# A Nanobody Against the Strand Face and Tail of a MoaD/ThiS Protein

A binder for this site had to cover exposed hydrophobic side chains while accommodating the polar groups around them. The target, a MoaD/ThiS family protein from Deltaproteobacteria bacterium, presented V60, L62 and L87 on its strands. Around these lay a loop from P56 to P59, a polar stretch containing Q67 and D69, and a C-terminal tail from M88 to G93.

Target sequence: MARVRVKLAGMIERRMVNQVYEEELEKELRLKELFERLDKKGGRSKRYFKQMLKLPIQPVLLINGEQSDLPEALEKVVKDGDEIALLMPMAGG

Starting nanobody: QVQLQESGGGLVQPGGSLRLSCAASGLISNILFDSWYRQAPGKERELVATTKHRDGATQYADSVKGRFTISRDNAKNTVSLQMNSLKPEDTAVYYCNLLILRGGPVYNYWGQGTQVTVSS

A model of the two together, with the target as the first chain:
């Protein structure tokens, strides 16, 4: 069982989004599968991961504080204790 | 820490051009995004242009596409905004912004702003 933390923050079009997720995974998931799972939990109109990944400029992906390249990193297997962030520019101070 | 200083603002006629610069000093390690924001009186601060440091990709607000160009000079730690075909609606204080990865935490740094006034 893996326990993971995911932060999604930044501008999507004209809307500032800031979400933090804490998940317990009973089976091995790839990062893309984790993001899909989190989008489903947010309801039908809150597909923030899908929306952010579709933007013309790709977000920054951090895994345990280190940048990973998209889209390739979406195939990585999520590990217990992983801290994941998907970031765009953030308005406000 | 990190300090940002904008320059290049001023008064210009409609249709004119200005080039803003933002010099960064201090301990600068892993820049994630360079951005320009602007704020007109009575309005919320809006994102104007951004560049993703790792691959150089850019994104612009619809209102400035085709007129503004963001660029970075890594040797000088300077980000610039070339503003062409200026309109009165572009009148605002322009702020540079740096999103930096520092050892794990992400930090959001702001300049003090430079005034751009487009008026006949």
């Amino acid at each position: 069982m893996a326990r993971v933390r995911v932060k999604l923050a930044g501008m999507i079009e004209r809307r500032m989004v800031n979400q933090v997720y804490e998940e317990e995974l009973e089976k091995e998931l790839r990062l893309k599968e984790l993001f899909e799972r989190l989008d489903k939990k947010g309801g039908r109109s809150k597909r923030y991961f899908k929306q952010m990944l579709k933007l013309p400029i790709q977000p920054v992906l951090l895994i345990n504080g280190e940048q990973s390249d998209l889209p390739e990193a979406l195939e990585k297997v999520v590990k217990d204790g992983d801290e994941i962030a998907l970031l765009m520019p953030m308005a406000g101070g | 820490q990190v300090q940002l200083q904008e320059s290049g603002g001023g008064l210009v006629q409609p249709g004119g051009s200005l080039r803003l610069s933002c010099a960064a000093s201090g301990l600068i390690s892993n820049i994630l995004f360079d951005s320009w924001y602007r704020q007109a009186p009575g309005k919320e601060r809006e994102l104007v242009a951004t560049t993703k440091h790792r691959d150089g990709a850019t994104q612009y607000a619809d209102s400035v596409k085709g007129r503004f160009t963001i660029s970075r000079d890594n040797a000088k730690n300077t980000v610039s905004l070339q503003m062409n075909s200026l309109k009165p609606e572009d009148t605002a204080v322009y702020y540079c912004n740096l999103l930096i990865l520092r050892g794990g935490p992400v930090y959001n740094y702001w300049g003090q702003g430079t005034q751009v006034t487009v008026s006949s």

Residues are numbered sequentially along each chain, without an antibody numbering scheme. Every structure, and every gain, loss or lack of change described here, was computed rather than measured. Each variant was built from the incumbent, the best design so far, and compared with it.

## The tail and the P56–P59 loop

The CDR3 mutation L99M was predicted to stabilize the complex. The leucine had packed against target M90, whereas the methionine only grazed M88, P89 and M90. Binder Y37 and R45 gained packing on target G92, and binder N108 lost its hydrogen bond to that residue's backbone. The new side chain's own contacts did not explain the gain, but its flexibility may have let the tail settle against the framework. This variant became the incumbent.

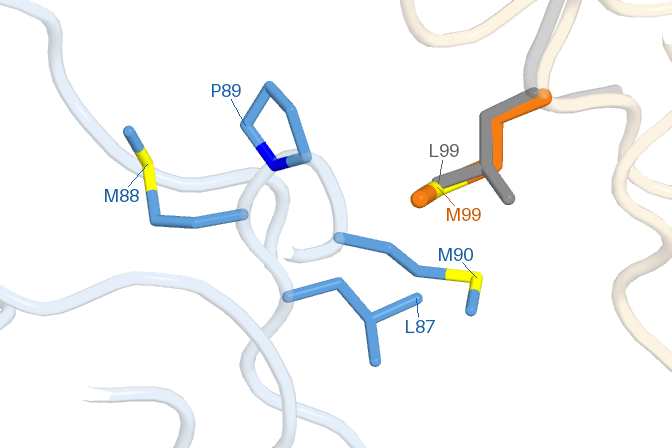
L99M beside target M88, P89 and M90, with the old side chain gray, the new one orange and target residues blue, as in all close-ups. Here and below, any dashes link polar atoms that lie close in one sampled model; the text follows the consensus of the predictions, so the two can differ.

K52H, in CDR2, was predicted to be damaging. The lysine had packed on target I57 and hydrogen-bonded to the backbone of Q58 and P59. Histidine kept the packing but lost the bonds, and binder A57 lost its own packing on target I57. In these surroundings, the shorter side chain apparently gave up polar contacts without compensation.

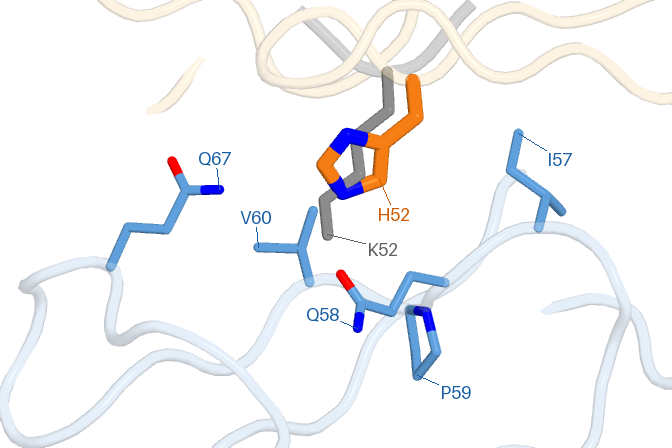
K52H beside target I57, Q58 and P59.

## The margins of the strand face

Together, the CDR3 mutations L101F, G104E and N108L were predicted to be tolerated, leaving the incumbent in place. Phenylalanine retained the contact with target L62 and added G65, while L108 packed on target M90, which the asparagine had only brushed. Glutamate, replacing a glycine that skimmed target G65, formed a salt bridge with target R5 but approached the like charge of E83. Other contacts shifted too, with binder F33 gaining target L87 and V106 losing it. Gains and costs may have cancelled.

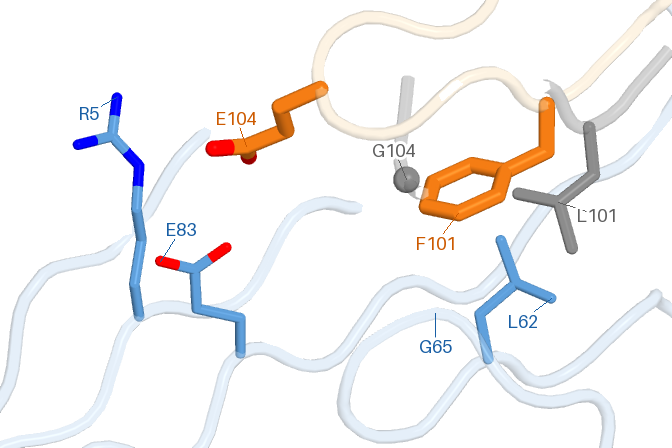
L101F and G104E with target R5, L62, G65 and E83.

A predicted destabilization followed from R54S in CDR2. Arginine had packed along target Q67 and formed a salt bridge with D69, whereas serine scarcely reached Q67. Binder F33 and K52 gained packing on target I57 and Q58 respectively, while V106 lost target L87. The likeliest cost was the removal of a long, positive side chain opposite an acidic residue.

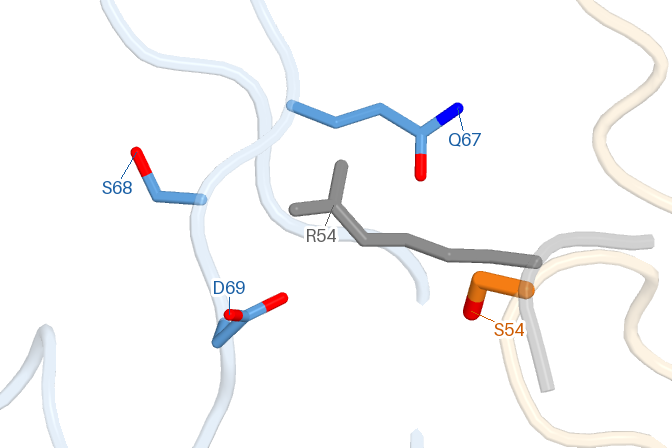
R54S facing target Q67, S68 and D69.

## The surface under CDR1

The combination of F33L, L101F and V106I was predicted to destabilize the complex severely. In the incumbent, F33 of CDR1 lay against target V60, M88 and P89, while L101 and V106 covered target L62 and L87. The variant could not be docked with confidence, so its contacts were unknown. All three replacements were hydrophobic, suggesting that shape mattered as well as character. L101F had appeared in a tolerated variant, which put more suspicion on the other two.

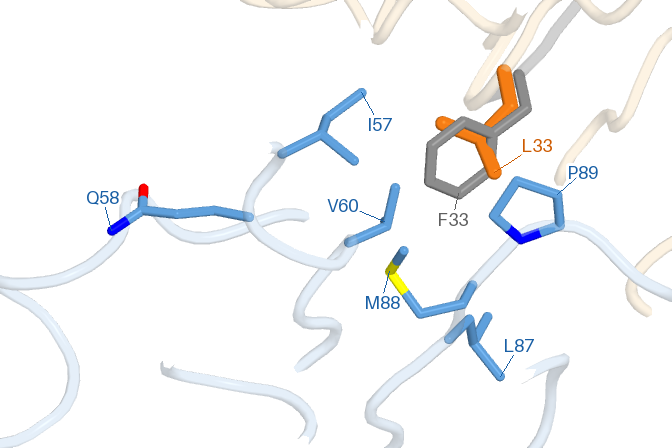
F33L among target V60, L87, M88 and P89.

S35D, also in CDR1, was predicted to be highly damaging. Serine had lightly touched target P89, and aspartate lightly touched P89 and M90. So small a change in contacts did not account for the result. Plausibly, the carboxylate lost water beside these nonpolar residues without finding a partner for its charge.

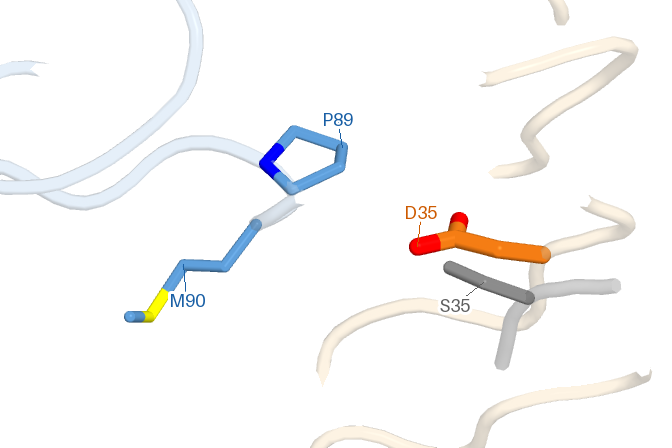
S35D near target P89 and M90.

For L32I, R54G and A57D together, the prediction was a large destabilization. The original residues had packed on target V60 and Q67 (L32), paired with D69 (R54) and packed on I57 (A57). No reliable arrangement emerged for the variant. Shortening R54 had already been costly, and an aspartate beside target I57 may have added a penalty, but the effects could not be separated.

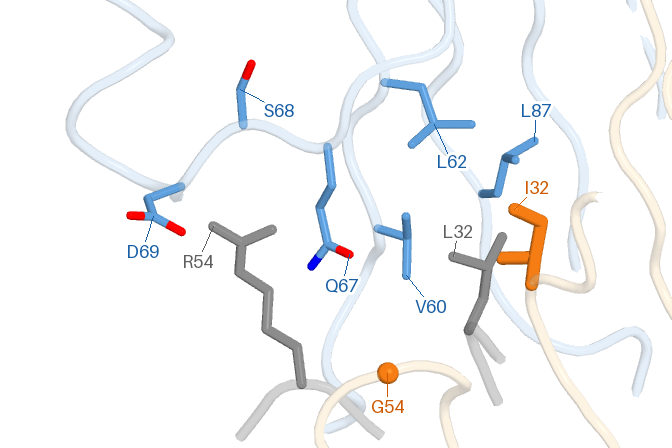
L32I and R54G with target V60, Q67 and D69.

The set D34M, K52R and N108D was predicted to be damaging. Binder position 34 had no persistent target contact before or after, and position 108 remained at the fringe of target M90. Arginine preserved the lysine's packing on target I57 and its backbone bonds to Q58 and P59, adding packing and a further hydrogen bond at Q58. These richer contacts did not explain the loss. It may have arisen within the nanobody at position 34, or from the new charge near target M90.

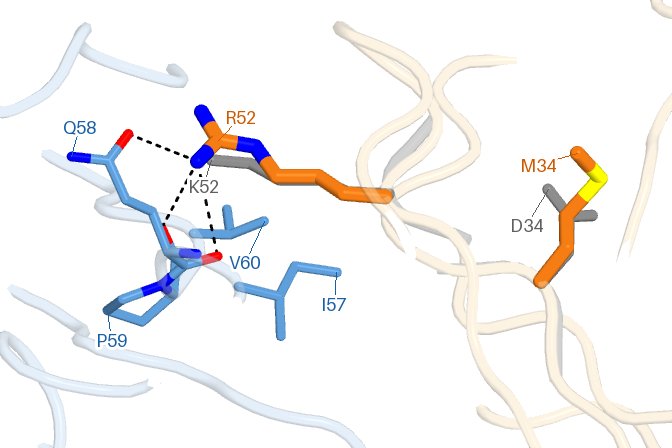
K52R and D34M, with target I57, Q58, P59 and V60.

F33R alone was predicted to destabilize the complex greatly. The phenyl ring had bridged target V60, M88 and P89, and with arginine in its place there was no trustworthy binding geometry. This isolated mutation suggested that a flexible, charged side chain could not stand in for a flat hydrophobic ring between strand and tail.

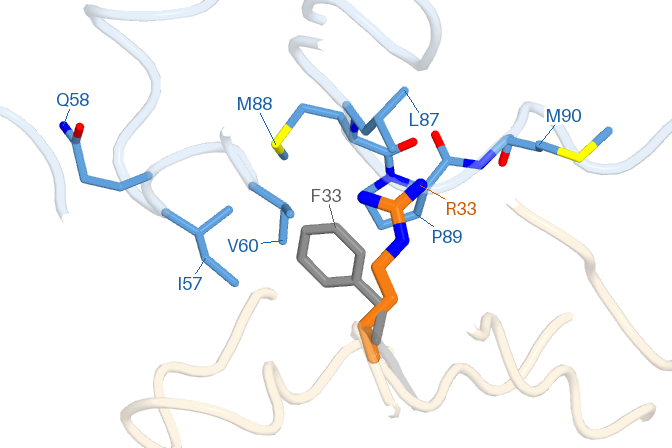
F33R laid onto the incumbent's pose, with target V60, M88 and P89.

Heavy damage was predicted for L32P, F33P and V106E, whose placement on the target was uncertain. The replaced side chains had covered target V60, Q67, M88, P89 and L87. Consecutive prolines would restrict the CDR1 backbone and remove much of its packing surface, while glutamate would bring charge to where valine had met target L87. Any of these could have contributed.

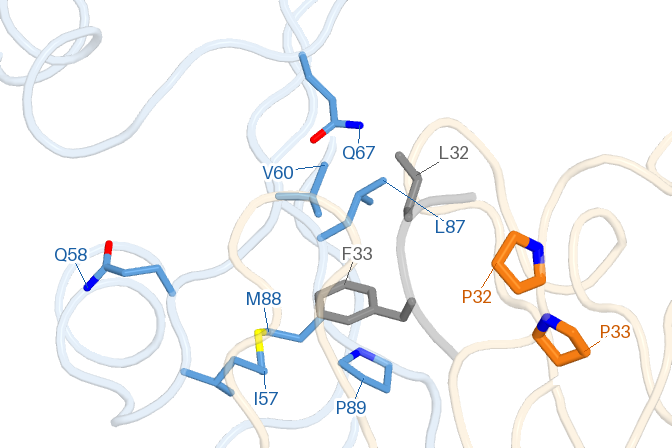
L32P and F33P laid onto the incumbent's pose, with target V60, Q67, M88 and P89.

The variant carrying I31N, L32W and V106M was predicted to be strongly destabilizing. I31 had made no steady target contact, but L32 had rested on target V60 and Q67, and V106 on L87. With no dependable model of the new complex, crowding by the tryptophan or an altered CDR1 conformation remained conjectures.

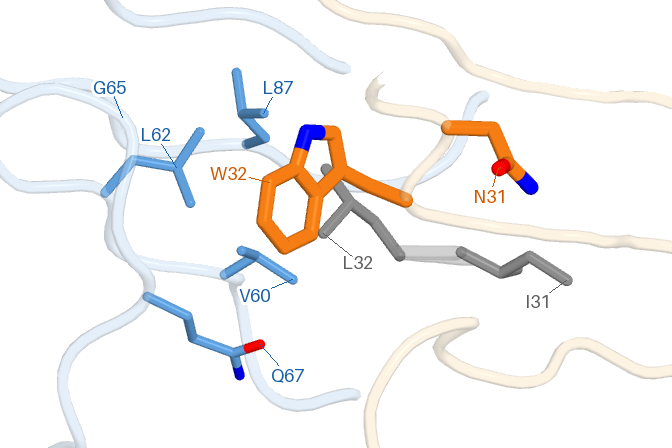
L32W and I31N, with target V60, L62 and Q67.

## CDR2 opposite target I57

In CDR2, K52H, A57G and Q59L together were predicted to be advantageous. Histidine again lacked the lysine's backbone hydrogen bonds, but now packed on both target I57 and Q58. Glycine largely gave up the alanine's contact with target I57, while leucine extended the glutamine's packing from I57 to P56. Binder F33 gained target P59, and V106 lost L87.

Since K52H alone had been damaging, the gain presumably depended on one or both of its companions. Leucine suits a proline–isoleucine surface, and glycine may have allowed the loop to adjust. All three mutations passed into the new incumbent.

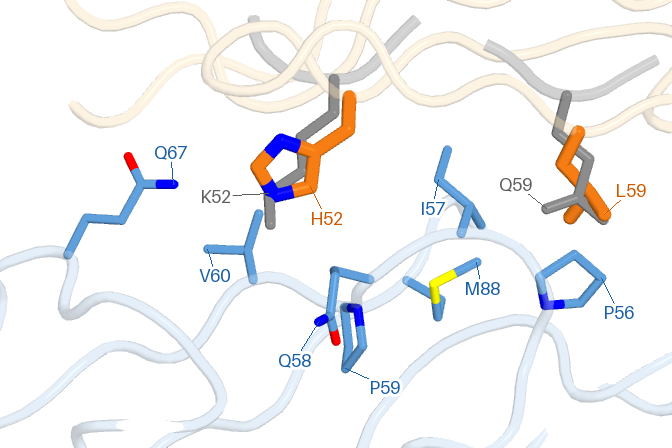
K52H and Q59L against target P56, I57 and Q58.

T51I, G57N and L59D, in the same region, were predicted to destabilize the complex sharply. Binder positions 51 and 57 only brushed target I57, both before and after. Aspartate still packed on I57 but lost the leucine's contact with P56. Binder F33 also lost target P59, although V106 regained L87. Charge against a hydrophobic patch was a plausible cause, though the other mutations could have disturbed CDR2.

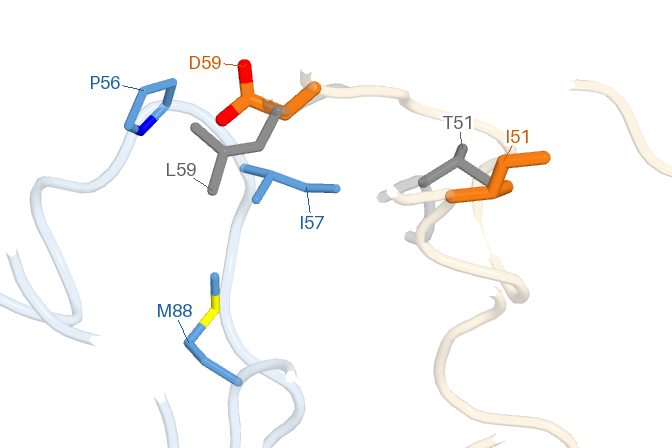
L59D and T51I beside target P56, I57 and M88.

## The strand face and its flanks

R54Y, L101F and G104D were jointly predicted to be very damaging, and gave no credible docking. The incumbent's R54 had hydrogen-bonded to target Q67, packed on it and paired with D69, while L101 covered target L62 and G104 skimmed G65. Tyrosine could not supply the salt bridge. Because a related pair of mutations at 101 and 104 had been part of a tolerated variant, R54Y was the leading suspect.

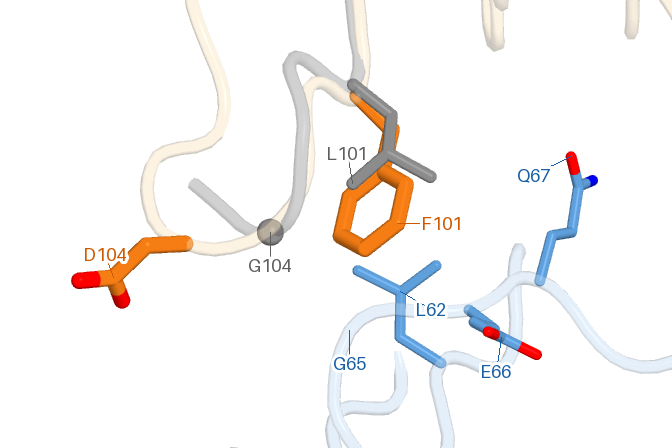
L101F and G104D laid onto the incumbent's pose, with target L62, G65 and Q67.

A large loss of stability was predicted for F33I, T58R and N108F. F33 had by then spanned target P59, V60, M88 and P89, with T58 just touching target I57 and N108 packing on M90. The new contacts could not be established. A branched isoleucine probably covered less than the ring, although the bulkier residues at 58 and 108 might also have interfered.

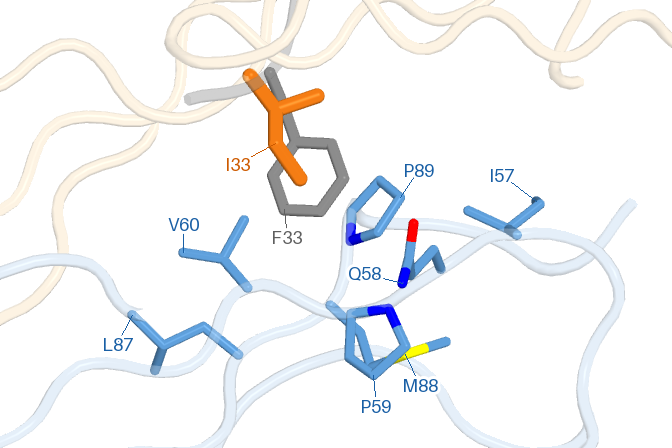
F33I among target P59, V60, M88 and P89.

L32E, F33D and D55S were predicted to do severe damage, leaving no convincing bound position. D55 had made only a glancing contact with target Q58. L32 and F33, however, had both covered target V60, and burying adjacent carboxylates there would probably be expensive.

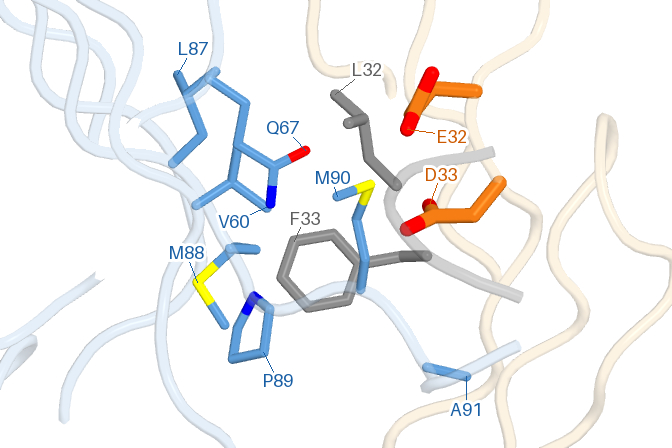
L32E and F33D with target V60, M88 and P89.

## Target Q58 and M90

The mutations S29A, D55N and N108L were predicted to stabilize the complex. Binder position 29 had no lasting target contact in either form. At 55, asparagine turned a glancing contact with target Q58 into a hydrogen bond, perhaps because its amide can donate as well as accept. L108 packed on target M90 as the asparagine had, but with a wholly nonpolar side chain, and binder M99 now packed there too. No mutation was isolated, and all three entered the incumbent.

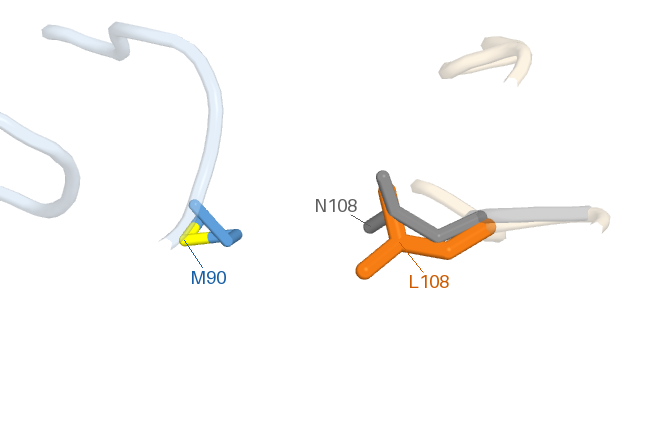
N108L against target M90.

Combining F33L, T58W and M99V was predicted to be strongly damaging, with no well-defined complex. The mutations removed the ring on target P59, V60, M88 and P89, enlarged a residue at the edge of target I57, and shortened one that had packed on M90. The result matched every other replacement of F33, though its share of the loss was unknown.

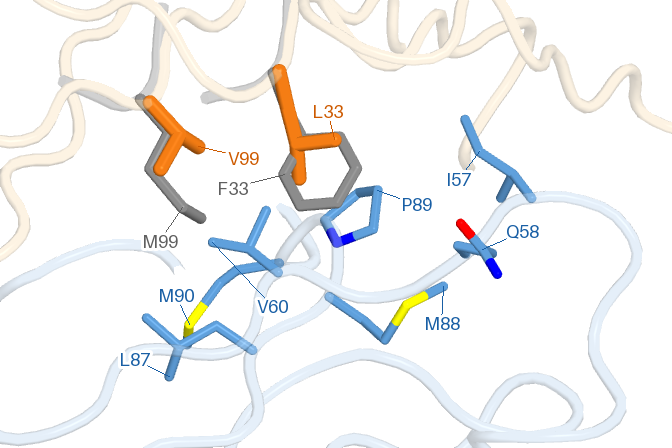
F33L and M99V with target V60, M88, P89 and M90.

## What the target asked of a binder

The best design carried S29A, K52H, D55N, A57G, Q59L, L99M and N108L. It was predicted to form a far more stable complex than the starting nanobody, and its interface was modelled with confidence.

Final nanobody: QVQLQESGGGLVQPGGSLRLSCAASGLIANILFDSWYRQAPGKERELVATTHHRNGGTLYADSVKGRFTISRDNAKNTVSLQMNSLKPEDTAVYYCNLMILRGGPVYLYWGQGTQVTVSS

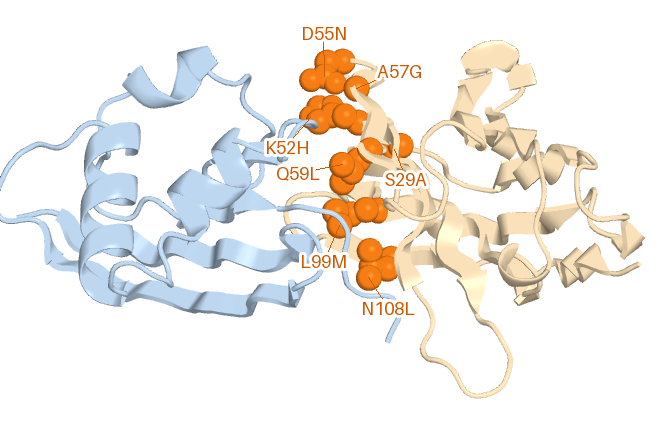
The final complex, with the target pale blue, the binder pale orange and side chains that differ from the start as orange spheres.

The predictions favored a hydrophobic center, with binder F33 across target P59, V60, M88 and P89, L32 on V60, and L101 on L62. The evidence was firmest for the phenylalanine, since L32 and L101 were never changed alone. Along the target's tail, they favored nonpolar M99 and L108 around M90. Framework residues, never varied, completed that side: Y37 bonded to the backbone of target M90, L47 packed on P89, and Y37 and R45 met G92.

At the rim, the favored residues were R54 opposite target D69, an amide at binder 55 for target Q58, and leucine at binder 59 for target P56 and I57. Histidine at 52 was favored only in the company of G57 and L59. Framework D62 also formed a salt bridge with target R14.

The predictions argued against replacing F33 or R54, and against an acid at binder position 35. With less certainty, they also disfavored acids at binder positions 32, 57 and 59. In general, they favored close-fitting nonpolar side chains over the hydrophobic surface, with charges kept at the edge beside a complementary partner.